The target is Mini-ribonuclease 3 from Negativicutes, or possibly one domain of it. The binder is a nanobody, and its site is a largely helical surface where a hydrophobic patch lies among charged side chains.

Target sequence: MEKDLIKTLSPLVLAHVGDAYFSLYVRTRLLQVTHNITHLHDLSAKIVSAPAQAKTYHAIENFLTDDERDTFRRGRNAKSHAPRNATITEYHASTGFEALLGDLFLRKDFTRLDEICELAFKEALTWKI

Starting nanobody: QVQLVESGGGLVQAGGSLRLSCTASGRDLDLLEMAWFRQAPGKEREFLATVFAHKGRTYYMDSVKGRFTISRDKGKNTVYLQMDSLKPEDTAVYYCTARIIAAPFIEYWGQGTQVTVSS

Numbering runs sequentially along each chain, not by an antibody scheme. All structures and outcomes here are computed, and none has been checked by experiment.

## Trial 1: E107→D

Quick check on E107→D in CDR3: predicted gain, loss, or wash?

Result: A gain, and the replacement is carried forward. Binder E107 forms salt bridges with target R29 and K122 and a backbone hydrogen bond with Q32, but lies near the similarly charged E118. The shorter aspartate keeps the R29 bridge, rests against Q32 and clears both K122 and E118. Reduced repulsion may help, though neighboring contacts also shift.

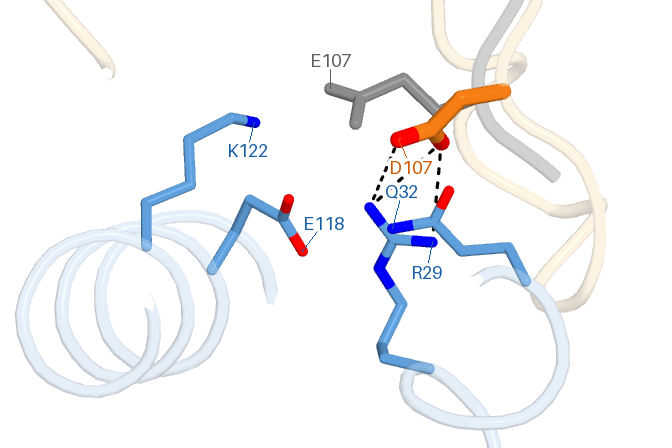
E107→D with target R29, Q32, E118 and K122, showing the old side chain in gray, the new one in orange and target residues in blue. These views use one predicted model apiece and draw its polar contacts as dashes; the text goes by what most predictions agree on, which may be fewer bonds.

## Trial 2: F52→I

Suppose F52→I were present in CDR2. Would predicted binding be poorer?

Result: Yes, far poorer. Binder F52 lies against target F63, E115 and L119. With isoleucine, the nanobody cannot be placed reliably on the target. Both residues are hydrophobic, so the broad, flat ring is probably what suits this patch.

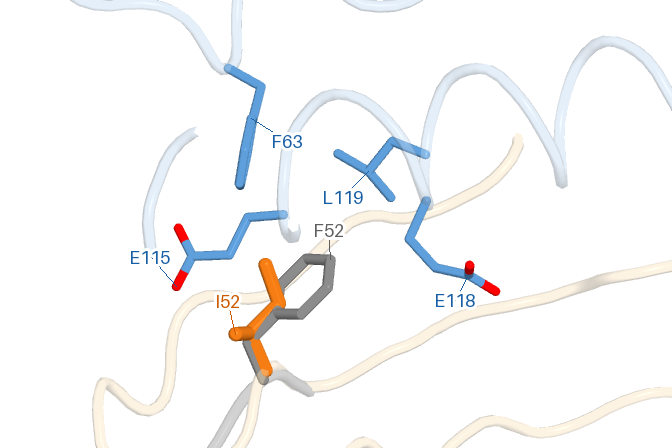
F52→I laid onto the earlier design's pose, with target F63, E115, E118 and L119.

## Trial 3: H54→D

How does the CDR2 variant H54→D compare with the running best in predicted affinity?

Result: It outperforms the running best and takes its place. Histidine and aspartate both touch target T111, and aspartate also brings a negative charge near target E115. That would ordinarily be unfavorable, so the contacts do not explain the gain.

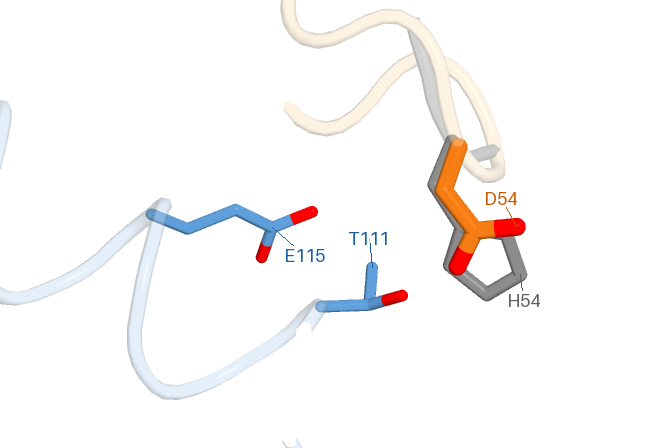
H54→D with target T111 and E115.

## Trial 4: T50→A

How does T50→A in CDR2 change predicted affinity?

Result: It lowers it sharply. Binder T50 only grazes target L119, and alanine makes no consistent contact. Elsewhere, binder F47 comes to rest against L119, while binder D107 stops leaning on target Q32. These changes seem small for such a loss; threonine may support the surrounding binder structure.

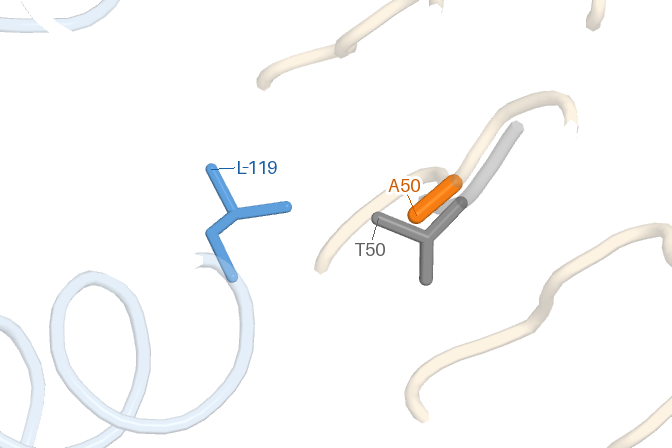
T50→A with target L119.

## Trial 5: F105→Y

Does the CDR3 variant F105→Y retain less predicted affinity than the running best?

Result: No, it retains about the same, so F105 stays. Either ring sits against target T28, with a backbone hydrogen bond to target Q32. The added hydroxyl appears to be accommodated without finding a partner.

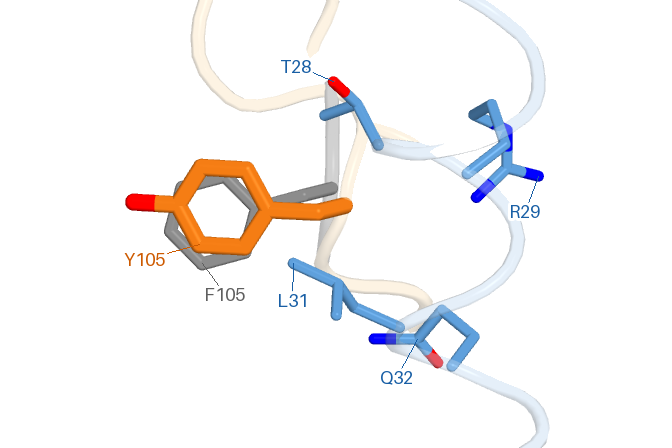
F105→Y with target T28, R29, L31 and Q32.

## Trial 6: R57→L

After R57→L in CDR2, is the nanobody predicted to bind worse than the running best?

Result: Yes, much worse. Binder R57 lies against target F63 and forms a salt bridge with E115, despite the positive R112 nearby. The leucine variant has no dependable modelled position. Leucine offers hydrophobic surface, but probably lacks the reach and charge to serve both F63 and E115.

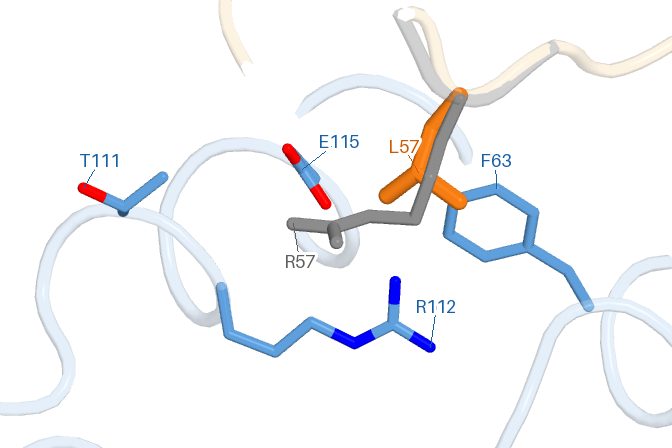
R57→L laid onto the earlier design's pose, with target F63, T111, R112 and E115.

## Trial 7: T58→I

Is T58→I in CDR2 a predicted gain, loss, or wash?

Result: A wash, and T58 stays. Both side chains merely brush target F63, so extra hydrophobicity seems to have little to work with. Binder D54 also draws away from target T111 and E115, with no evident net effect.

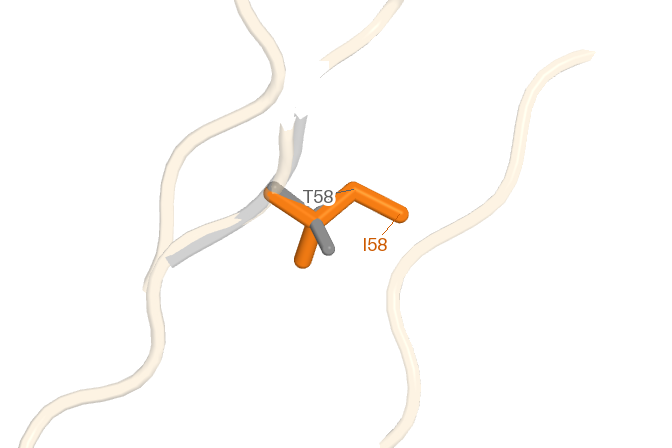
T58→I, with no target residue close enough to be drawn.

## Trial 8: Y59→L

Suppose the nanobody carried Y59→L in CDR2. Would it be a poorer predicted binder?

Result: Yes, by a wide margin. Binder Y59 nestles against target I60, F63, L119 and E123, and forms hydrogen bonds with E123 and the backbone of target A59. With leucine the nanobody shifts: this position meets target K122, E123 and T126, and binder F52 loses touch with target F63 and E115. Tyrosine's ring and hydroxyl probably anchor the arrangement together.

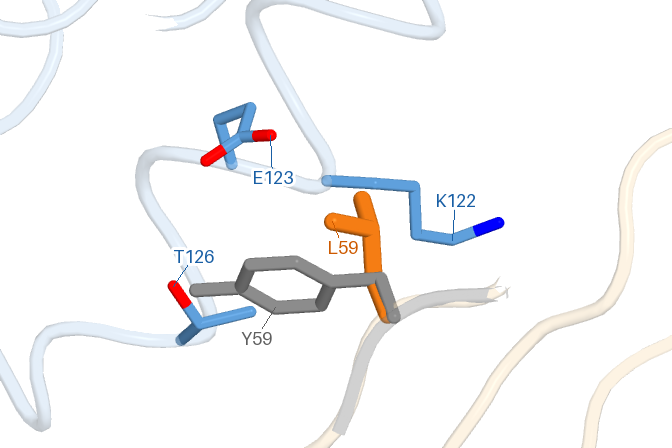
Y59→L with the old binder laid onto the new pose, showing target K122, E123 and T126.

## Trial 9: E33→P

How does the CDR1 variant E33→P compare with the running best in expected affinity?

Result: It falls far short. Binder E33 forms a salt bridge with target K122 while sitting near the acidic E118. With proline, no reliable arrangement of the complex emerges. Proline removes the charge, but it also restricts the backbone and lacks an amide hydrogen, so it may disturb the local fold.

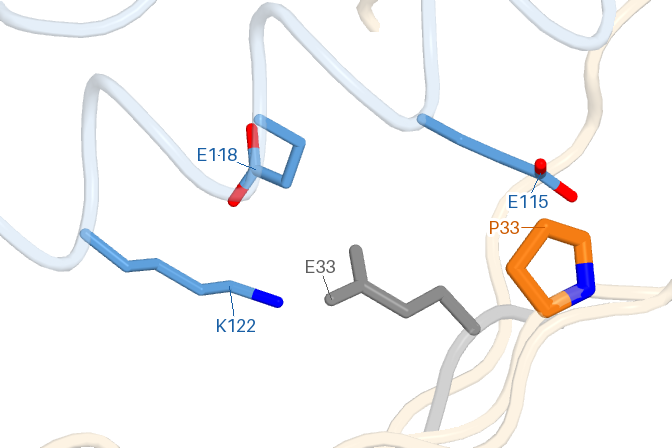
E33→P with target E115, E118 and K122.

## Trial 10: D54→W

What does D54→W in CDR2 do to predicted affinity?

Result: It lowers it greatly. Tryptophan still touches target T111 and removes the negative charge beside E115. However, binder F105 and D107 lose their backbone hydrogen bonds to target Q32. The bulky ring may alter how the nanobody sits, with effects reaching CDR3.

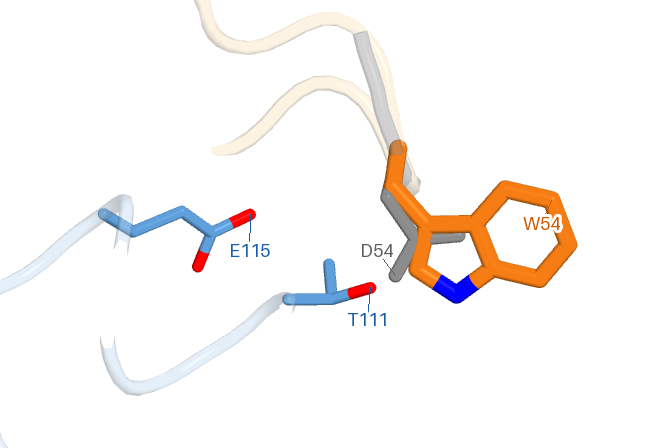
D54→W with target T111 and E115.

## Trial 11: F52→Q

Is the CDR2 variant F52→Q expected to retain less affinity than the running best?

Result: Yes, far less. In the running best, binder F52 contacts target F63, E115, E118 and L119. The polar glutamine, like isoleucine earlier, leaves the nanobody's placement uncertain. Both results suggest that this spot needs a large aromatic face.

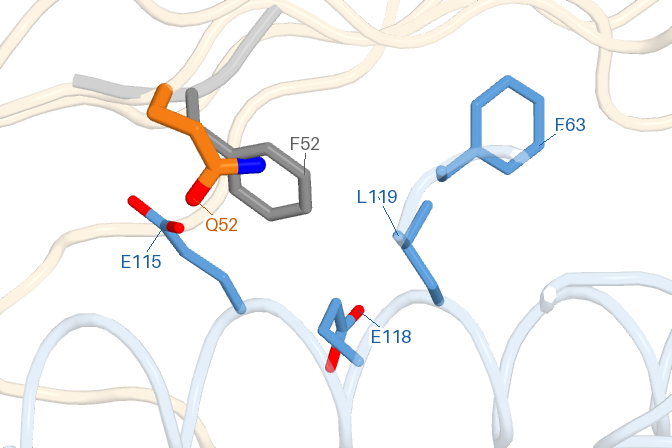
F52→Q with target F63, E115, E118 and L119.

## Trial 12: I106→G

Is predicted binding worse after I106→G in CDR3?

Result: No, it is about the same, and I106 stays. Isoleucine makes only glancing contact with target Q32, as glycine does with R29 and Q32. Binder F105 loses its backbone hydrogen bond to Q32 and binder D107 stops resting against it, at no apparent cost. The side chain at 106 seems to contribute little.

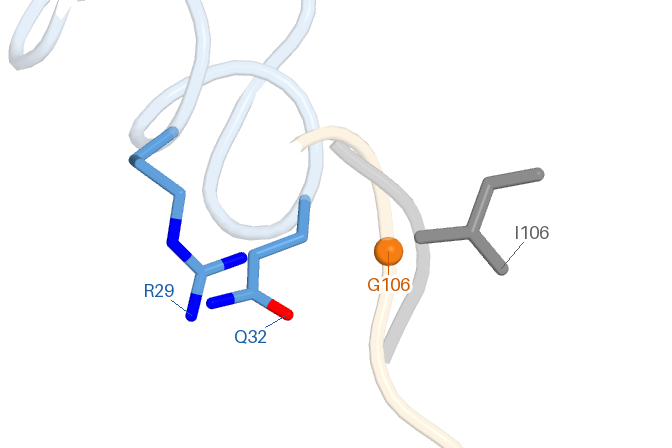
I106→G with target R29 and Q32.

## Trial 13: I106→V

Quick check on I106→V, at the same CDR3 position: predicted gain, loss, or wash?

Result: A wash, so the running best is unchanged. Valine loses even the light contact with target Q32. The backbone hydrogen bonds from binder F105 and D107 to Q32 disappear, while D107 gains a different hydrogen bond to it. Contacts around Q32 appear able to rearrange at little cost.

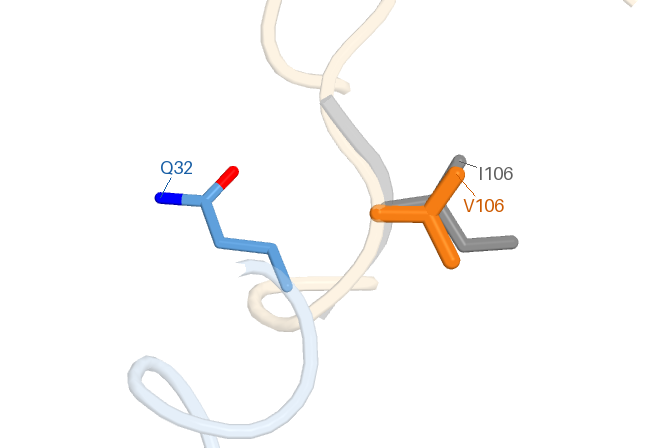
I106→V with target Q32.

## Trial 14: L32→K

Suppose L32→K were present in CDR1. Would modelled binding be poorer?

Result: No, it is better, and the replacement is carried forward. Binder L32 has no lasting contact with the target, whereas lysine reaches target D114, lying against it and forming a salt bridge. This new charge pairing is the likely source of the gain. In CDR3, F105's backbone hydrogen bond moves from target Q32 to R29, and D107 again lies near target E118.

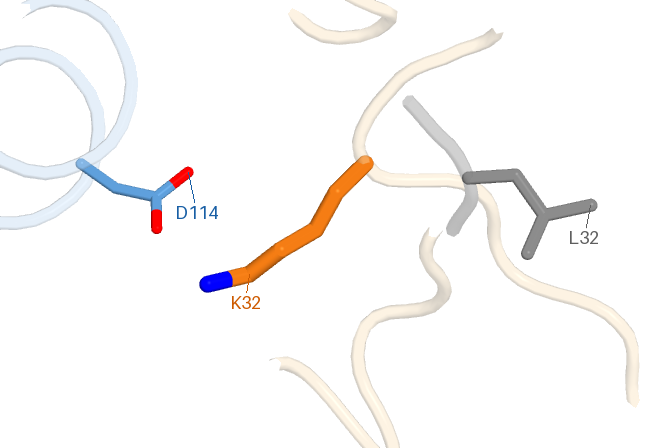
L32→K with target D114.

## Trial 15: E33→D

How does the CDR1 variant E33→D compare with the running best in predicted affinity?

Result: It matches it closely, and E33 stays. The shorter aspartate loses the salt bridge to target K122 and remains near E118, while binder D107 regains side contact with target Q32. The bridge thus seems dispensable, which points to backbone disruption or the missing charge as the trouble with proline.

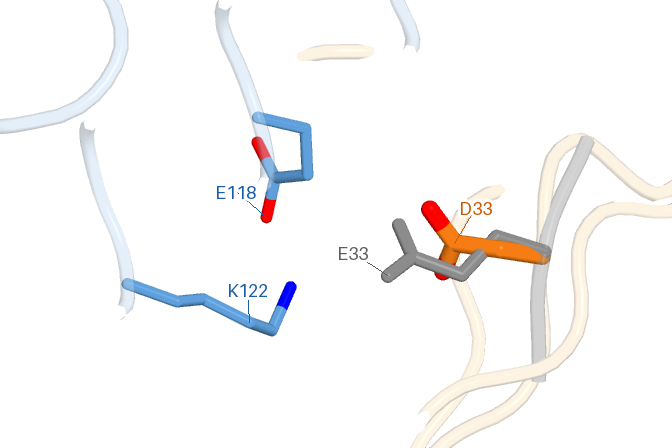
E33→D with target E118 and K122.

## Trial 16: D54→E

How does D54→E in CDR2 change predicted affinity?

Result: It leaves it essentially unchanged, so D54 stays. Glutamate keeps the contact with target T111 without coming close to E115, and binder F105 gains contact with target Y25 and R29. Both acids fare better here than histidine or tryptophan did, for reasons the contacts leave unclear.

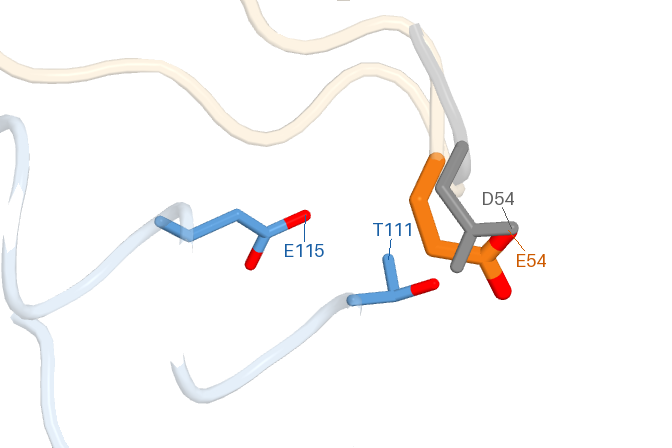
D54→E with target T111 and E115.

## The overall best design

The best design carries E107→D, H54→D and L32→K. It is predicted to bind far better than the starting nanobody, and its interface is modelled with confidence.

Final sequence: QVQLVESGGGLVQAGGSLRLSCTASGRDLDLKEMAWFRQAPGKEREFLATVFADKGRTYYMDSVKGRFTISRDKGKNTVYLQMDSLKPEDTAVYYCTARIIAAPFIDYWGQGTQVTVSS

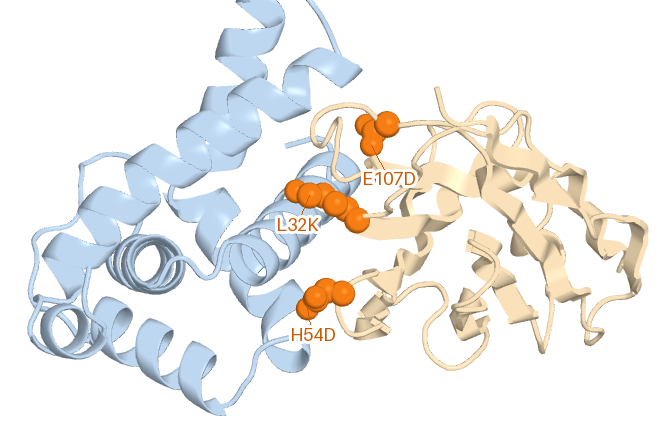
The whole final complex, with the target in pale blue, the binder in pale orange and the side chains that differ from the start as orange spheres.

## What this target wants

The predictions favor a CDR2 core gathered around target F63 and L119. It uses an aromatic ring at binder 52, a tyrosine at 59 that also forms hydrogen bonds with target A59 and E123, and an arginine at 57 that spans target F63 and E115.

Around that core they favor matched charges: lysine at binder 32 for target D114, and a short acid at 107 for target R29. Binder 54 does best with either acid. Binder R99 pairs with target D114 and E118, and framework residues F37, E44, F47 and M61 meet the stretch from target K122 to K128, though none of these was varied.

Binder 58 and 106 tolerate the replacements tried, 105 accepts phenylalanine or tyrosine, and 33 accepts either acid. The predictions argue against giving up the rings at 52 and 59 or the arginine at 57, and against proline at 33, tryptophan at 54 and alanine at 50, even though T50 has so little contact with the target.